Interviewer: The target is cytotoxic T-lymphocyte protein 4 from Colubroidea: MEVTQPAFMMVKISEAAHFECEIKNLGNAEDLTVTLFKEDNGSIEICASAFTRDGIILGHQKENHRCQVYPGHDWVNVTVLGLQSSDAGLYICQIERISPPPYYPVKGKGTQLFVIVSHREGKFHSELSKLMIVAEKSHDEL

The starting minibinder is: QNETAFEQLAKMVKQMPDPEDKKMLIEFVQAIKSGDEEKMQEMIREAEDPKLKMILFALYMMAQASQ

The two are predicted to dock like this:
């Protein structure tokens, strides 16, 4: 059993991030969990849910109402609502095979989340020029 | 201490190992400044390195948001 997730994601501030966690080689697994972690000086649990291979949610989700889980066939969408700049970072999708035995946890490689804020035109141009200078200096050193 | 998207991108650019990718980034910035939408989309499509493609797409998204 393997989990893949997109390597990068760009989402506008106040919008939702849709983490698509693809599950490969389910085999005969029936009951599973998904947990989304944020890596920030250790792993912080953002969202967790249990579901069947047929996409049926089992029991209660955690009290974090910013997070919604939508299981599909071989996919689980974990949606984080109302993004702020502080939500930027690395997100790891974990899938656990709960039943039938054996227990088997797997983690994806992570999604780097960027939270995009609009800039005034002058500020955008200024930041863009700074980035261009960084690229030019690195090129010249070669 | 919130790190901006530009600060994240600057770190990624400094760590890029391929000088041709840095050259492509400079061309992309020039395409943004001239408003050459077709060139921007072409460069994103043609970028094969996942990190470069992500950098270009992030810049494109921020340019669109800053109109």
């Amino acid at each position: 059993m393997e989990v893949t997730q997109p390597a990068f994601m760009m989402v506008k501030i106040s919008e939702a991030a849709h983490f698509e966690c693809e599950i490969k080689n389910l085999g005969n697994a029936e009951d599973l969990t998904v947990t989304l972690f944020k890596e920030d000086n250790g792993s912080i649990e953002i969202c967790a849910s249990a579901f069947t291979r047929d996409g049926i949610i089992l029991g209660h989700q955690k009290e974090n109402h910013r997070c919604q889980v939508y299981p599909g066939h071989d996919w689980v969408n974990v949606t984080v609502l109302g993004l702020q700049s502080s939500d930027a970072g690395l997100y790891i999708c974990q899938i656990e095979r709960i039943s039938p035995p054996p227990y088997y946890p797997v983690k994806g490689k992570g999604t780097q989340l960027f939270v995009i804020v609009s800039h005034r035109e002058g500020k955008f141009h200024s930041e863009l020029s700074k980035l261009m200078i960084v690229a030019e200096k690195s090129h010249d050193e070669l | 201490q919130n790190e901006t998207a530009f600060e994240q991108l600057a770190k990624m650019v400094k760590q890029m190992p391929d000088p041709e990718d840095k050259k492509m980034l400079i061309e992309f910035v020039q395409a943004i400044k001239s408003g050459d939408e077709e060139k921007m989309q072409e460069m994103i499509r043609e970028a094969e390195d996942p990190k470069l493609k992500m950098i270009l797409f992030a810049l494109y998204m921020m340019a669109q948001a800053s109109q």

Designer: Every structure and effect on binding here comes from computation, not experiment.

Interviewer: Will the target be bound less tightly after changing the binder's Ala5 to Leu and Leu59 to Glu?

Designer: Yes, less tightly, by prediction. Helix 1 gains hydrophobic bulk and helix 4 a charge, but neither design has a reliable pose to explain the loss.

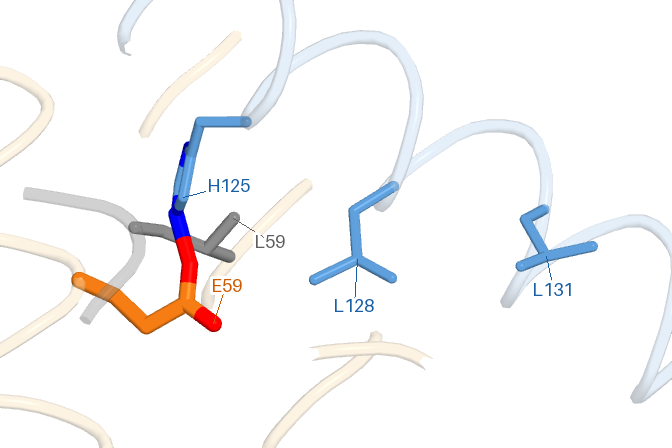
Leu59 to Glu, with the old side chain gray, the new one orange, and target His125, Leu128 and Leu131 blue. Throughout, dashed lines are the polar contacts of just the one model drawn; the discussion ignores those that don't recur across predictions.

Interviewer: Is Pro19 to Leu with Lys33 to Asn a gain, a loss or neutral?

Designer: A predicted loss. Both lie in helix 2, and with the binder's placement uncertain, I cannot blame either.

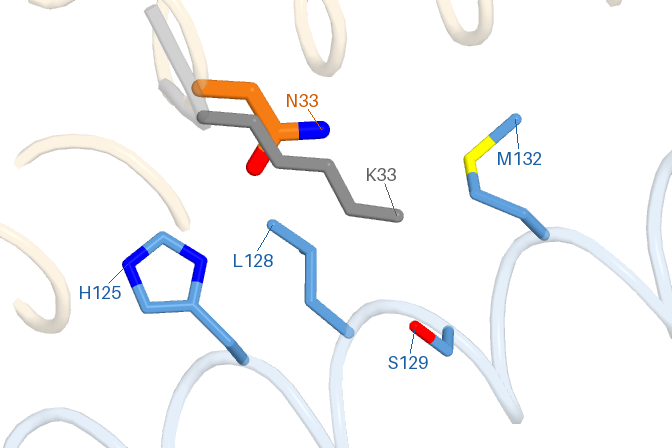
Lys33 to Asn, with target His125, Leu128 and Met132.

Interviewer: Do Leu9 to Phe, Ala65 to Tyr and Ser66 to Tyr make a stronger binder?

Designer: No, an equivalent one in the model. Adding aromatic rings to helices 1 and 4 leaves the pose unresolved.

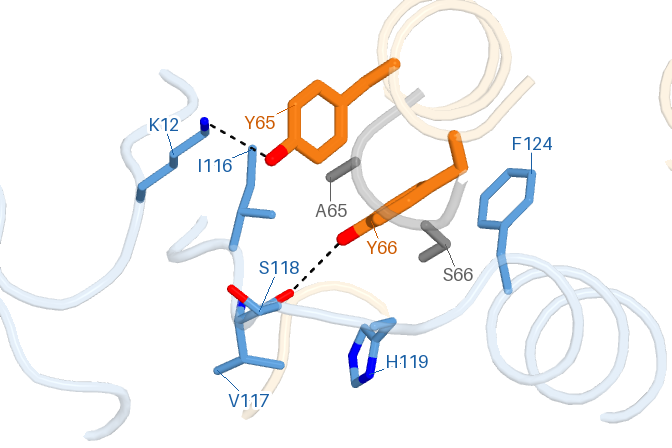
Ser66 to Tyr and Ala65 to Tyr, with target Ser118, His119 and Phe124.

Interviewer: Does the binder stick better with Gln8 to Ile, Met54 to Arg and Leu59 to Tyr?

Designer: No, predicted binding worsens. These also alter helices 1 and 4, again without dependable contacts to interpret.

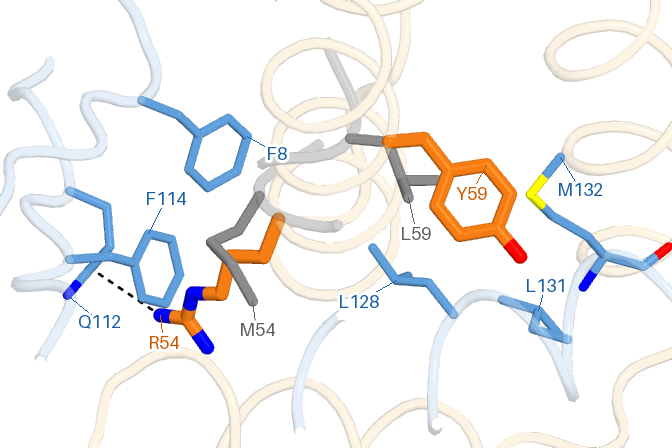
Leu59 to Tyr and Met54 to Arg, with the old binder overlaid on the new pose, beside target Phe8, Phe114 and Leu131.

Interviewer: Can Leu25 to His be regarded as beneficial?

Designer: No, it is predicted to be detrimental. A more polar side chain might disturb the packing of helix 2, but no trustworthy pose supports that guess.

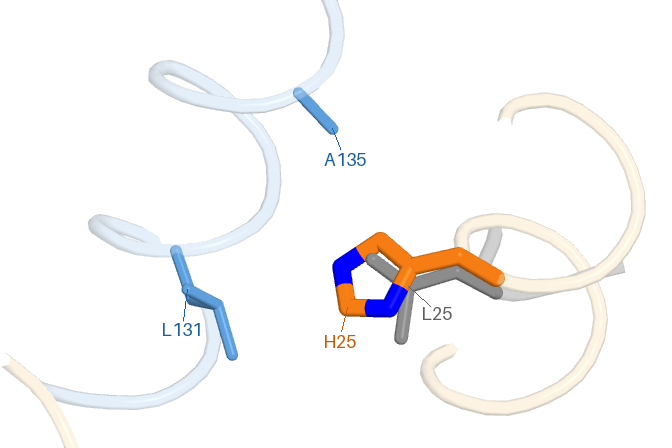
Leu25 to His, with target Leu131 and Ala135.

Interviewer: Will binding be looser after Phe6 to Tyr and Ile26 to Gln?

Designer: Yes, looser in the model. They add polarity to helices 1 and 2, though their contacts are unknown. The starting design remains the parent.

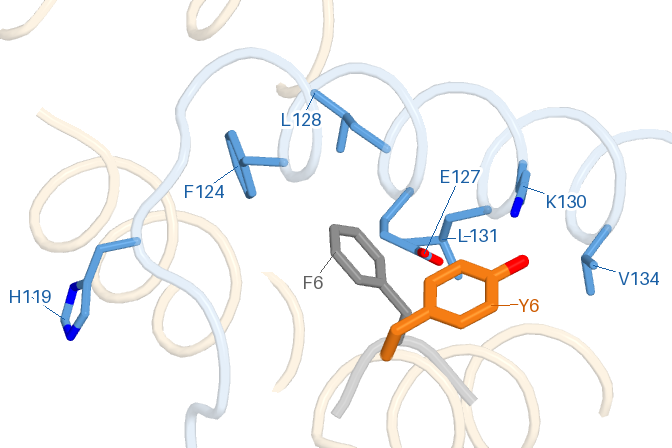
Phe6 to Tyr, with target Phe124, Glu127 and Leu131.

Interviewer: How would you label Ala5 to Asn, Gln8 to Ile and Lys33 to Leu: gain, loss or neutral?

Designer: A predicted gain, and a credible pose emerges. In helix 1, Asn5 rests against target Phe114 and hydrogen-bonds to the backbone of target Val115, while Ile8 meets target Ala88, Gln112 and Phe114. In helix 2, Leu33 lies against target His125. Nonpolar side chains plausibly suit these surfaces, and the amide satisfies a strand's backbone, but no single substitution can take the credit. All three carry forward.

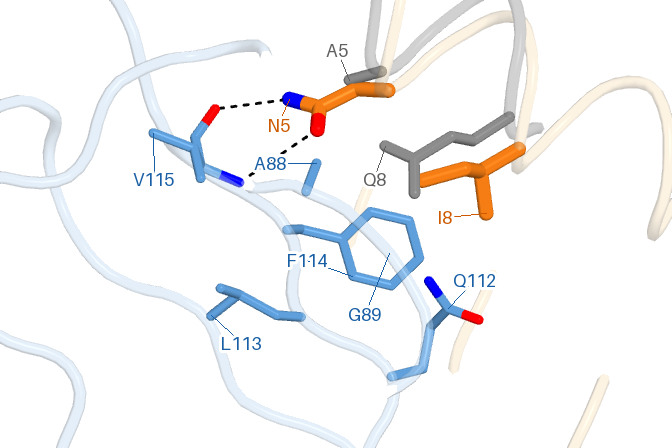
Gln8 to Ile and Ala5 to Asn, with target Ala88, Gln112, Phe114 and Val115.

Interviewer: Is the Gln1 to Ser variant a stronger binder than this parent?

Designer: Yes, it is computed to be stronger, and it is kept. At the binder's tip, Gln1 hydrogen-bonds to target Ser85, whereas Ser1 only grazes Ser85 and Val117. Binder Met61 gains contact with target Ile116, but binder Glu3 loses its salt bridge to target Lys123. These contacts do not readily explain the gain.

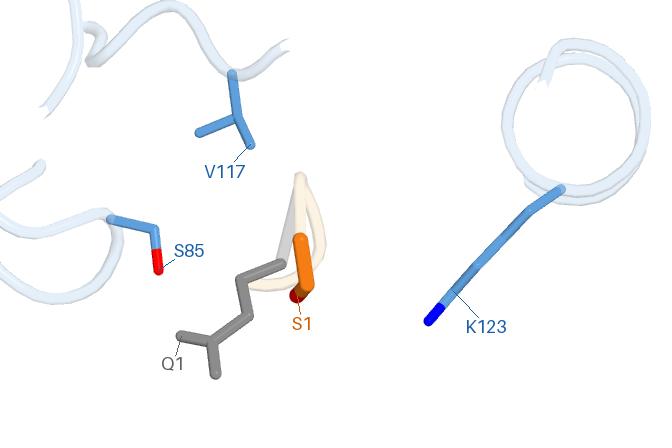
Gln1 to Ser, with target Ser85, Val117 and Lys123.

Interviewer: In your view, do Val29 to Ile, Met61 to Glu and Ser66 to Gln make it stick better?

Designer: Yes, predicted binding improves greatly. In helix 2, the larger Ile29 retains target Leu128 and Met132 and adds Leu131. In helix 4, Glu61 keeps target Met10 but gives up Ile116. Gln66 touches target Phe124, as serine does, and adds hydrogen bonds to the backbone of His119 and Glu121, plus a backbone hydrogen bond and packing with Arg120.

Elsewhere, binder Asn2 switches from target His119 to Glu121, and binder Ala65 loses its backbone bond to target Ser118. Fuller hydrophobic packing and glutamine's longer reach may both help. This becomes the parent.

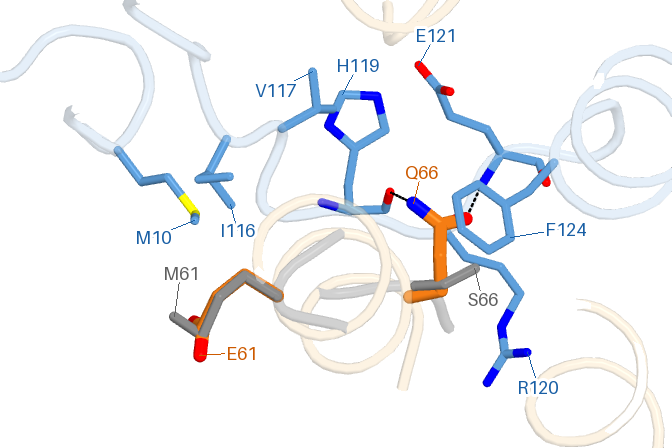
Ser66 to Gln and Met61 to Glu, with target Met10, His119, Arg120 and Glu121.

Interviewer: Is Phe6 to Met beneficial for engaging the target?

Designer: No, it is predicted to be highly detrimental. From helix 1, the ring contacts target Phe124, Glu127, Leu128 and Leu131, and methionine loses both leucines. Binder Asn2 also lets go of target Val117 and Glu121. In this parent, the flexible chain seems to cover the target's helix less well, and new contacts elsewhere do not compensate.

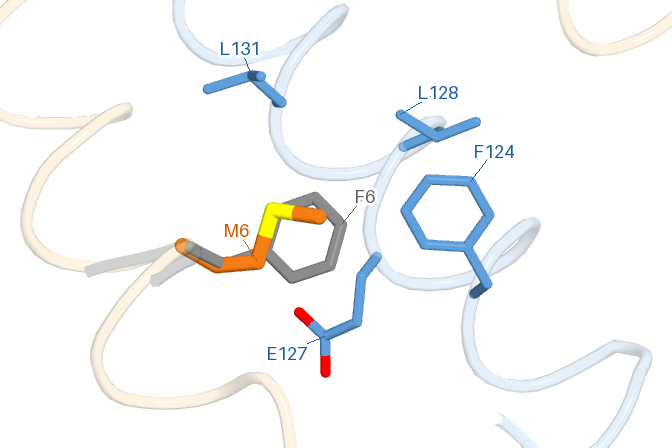
Phe6 to Met, with target Phe124, Glu127, Leu128 and Leu131.

Interviewer: Will the target be held less tightly after Ser1 to Lys and Met62 to Phe?

Designer: Yes, less tightly, the model says. Lys1 merely brushes target Asp40. In helix 4, Phe62 keeps target Phe124 and adds Met10, Phe114 and Ile116, while binder Asn2 loses target Glu121. More packing evidently does not guarantee a gain, though either substitution could be responsible.

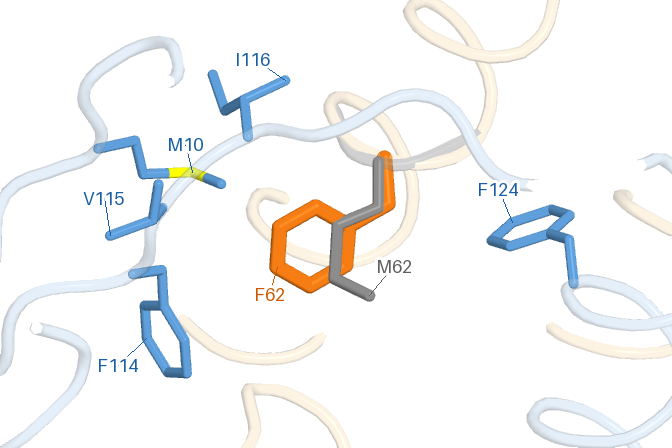
Met62 to Phe, with target Met10, Phe114, Ile116 and Phe124.

Interviewer: Gain, loss or neutral for Gln66 to Ala?

Designer: A large predicted loss. Alanine still touches target Phe124, but the hydrogen bonds to His119, Arg120 and Glu121 disappear, as does binder Asn2's hold on Glu121. This lone substitution suggests that a long polar side chain here anchors the target's loop.

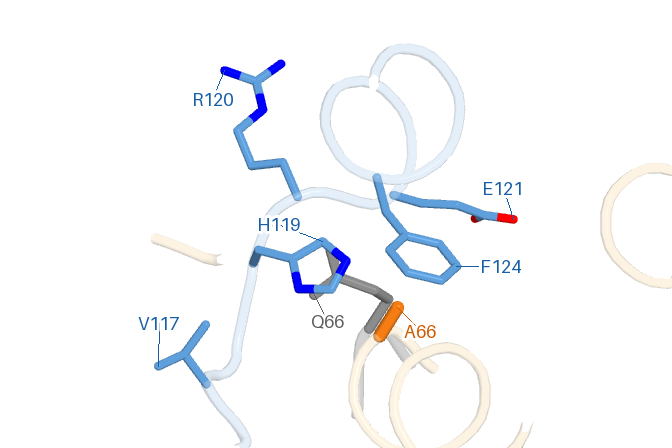
Gln66 to Ala, with target His119, Arg120, Glu121 and Phe124.

Interviewer: Is the variant with Thr4 to Pro and Ala58 to Val stronger than the parent?

Designer: Yes, stronger by prediction, so both are kept. Thr4 sits against target Ala88, while proline only skims that region. In helix 4, Val58 adds target Phe8 to alanine's Met10 and Phe114, plausibly filling space over these hydrophobic strands. Binder Met12 also gains target Phe114, and binder Gln66 bonds to the backbone of target Val117, although binder Asn2 loses Val117 and Glu121. Proline may suit the start of helix 1, so either substitution could contribute.

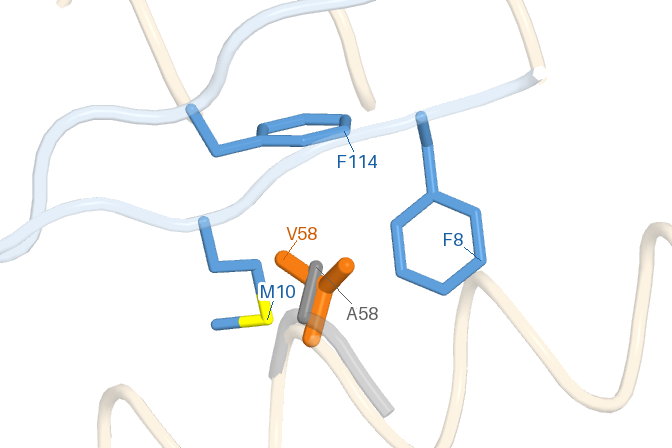
Ala58 to Val, with target Phe8, Met10 and Phe114.

Interviewer: Do Lys14 to Glu and Ile32 to Leu help the binder stick?

Designer: No, modelled binding stays roughly where it is, and the parent stands. Position 14 in helix 1 touches target Val134 with either charge, and position 32 in helix 2 meets target Leu128 with either shape. A new contact between binder Gln30 and target Met132 brings no evident benefit.

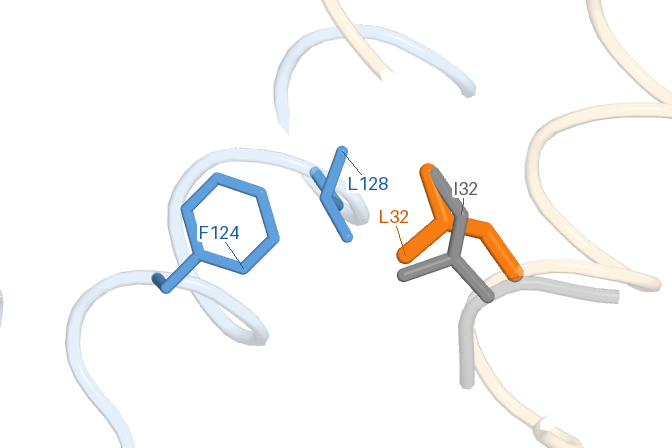
Ile32 to Leu, with target Phe124 and Leu128.

Interviewer: Can Glu3 to Leu together with Phe6 to Met be considered beneficial?

Designer: No, the pair is predicted to be inconsequential and is not kept. Glu3, in the opening loop, hydrogen-bonds to target His119 and contacts Lys123 and Glu127, whereas leucine hardly reaches Glu127. Met6 loses target Leu131 but this time retains Leu128. That may be why methionine is tolerated here, although both the parent and position 3 differ from before.

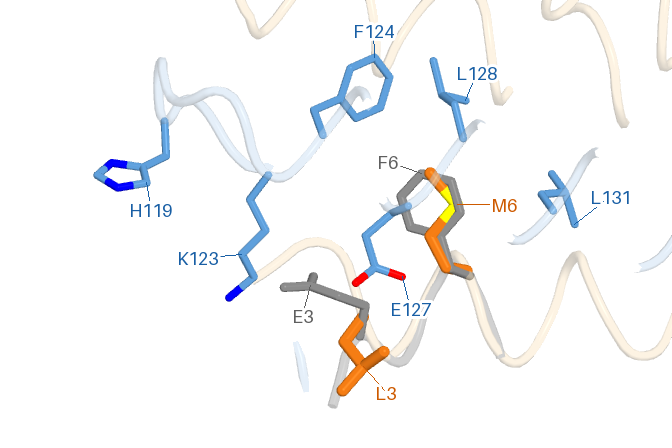
Phe6 to Met and Glu3 to Leu, with target His119, Glu127, Leu128 and Leu131.

Interviewer: Will binding be less tight after Ile8 to Val, Met54 to Phe and Leu59 to Tyr?

Designer: Yes, far less tight in the prediction, and the pose becomes unreliable. In the parent, Ile8 covers target Ala88, Gln112 and Phe114, Met54 meets target Phe8, and Leu59 meets target Leu131. Shrinking the first and enlarging the others may spoil the fit. Each variant replacing Leu59 fares worse, but none changes it alone.

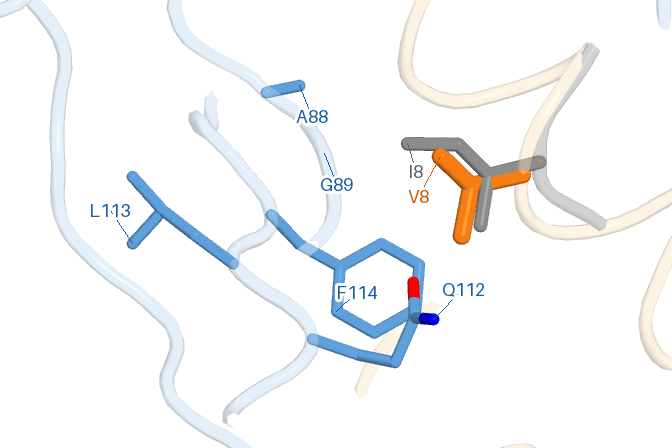
Ile8 to Val, with target Ala88, Gln112 and Phe114.

Interviewer: Do Met12 to Leu, Lys22 to Ile and Val58 to Gln amount to a gain, a loss or no change?

Designer: A large computed loss, with a shifted pose. Leu12 and Gln58 have no lasting target contact, giving up Gln112, Phe114, Phe8 and Met10 between them. Binder Asn5 also loses target Phe114 and Val115. In helix 2, Ile22 settles against target Ala135 and His139, where lysine scarcely reaches Ala135. Polar glutamine probably suits the hydrophobic strands poorly, though its effect is not isolated.

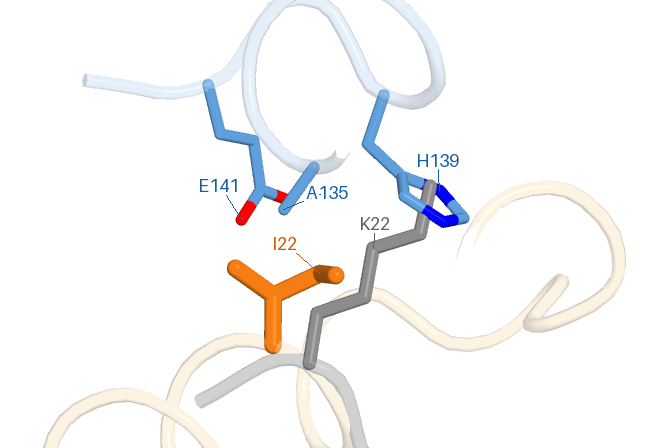
Lys22 to Ile, with the old binder overlaid on the new pose, beside target Ala135, His139 and Glu141.

Interviewer: Which design is best overall?

Designer: The one combining Gln1 to Ser, Thr4 to Pro, Ala5 to Asn, Gln8 to Ile, Val29 to Ile, Lys33 to Leu, Ala58 to Val, Met61 to Glu and Ser66 to Gln. It has a confidently modelled interface and is predicted to bind far better than the start: SNEPNFEILAKMVKQMPDPEDKKMLIEFIQAILSGDEEKMQEMIREAEDPKLKMILFVLYEMAQAQQ

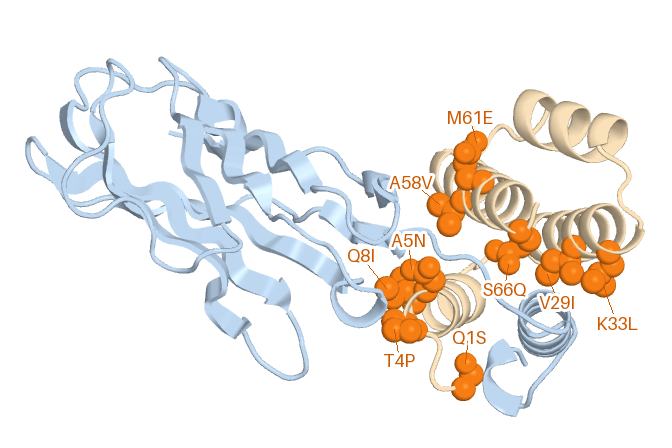
The final complex, with the target pale blue, the binder pale orange, and side chains that differ from the start as orange spheres.

Interviewer: What does this target want from a binder?

Designer: The predictions favor hydrophobic cover on two surfaces. The target's strands, around Phe8, Met10 and Phe114, take the binder's Ile8, Met12, Met54, Phe57 and Val58. Its helical face, around Phe124, Leu128, Leu131 and Met132, takes the binder's aromatic Phe6 and aliphatic Ile29, Leu33 and Leu59. They also favor amides that bond to the target's backbone: binder Asn5 at the strand and, with more direct evidence, Gln66 at the loop.

They argue against cutting binder Gln66 back to alanine or putting histidine at 25, and methionine at 6 is at best tolerated. More tentatively, since these changes come in combinations, they discourage a polar residue at 58, a smaller one at 8, and replacing Leu59.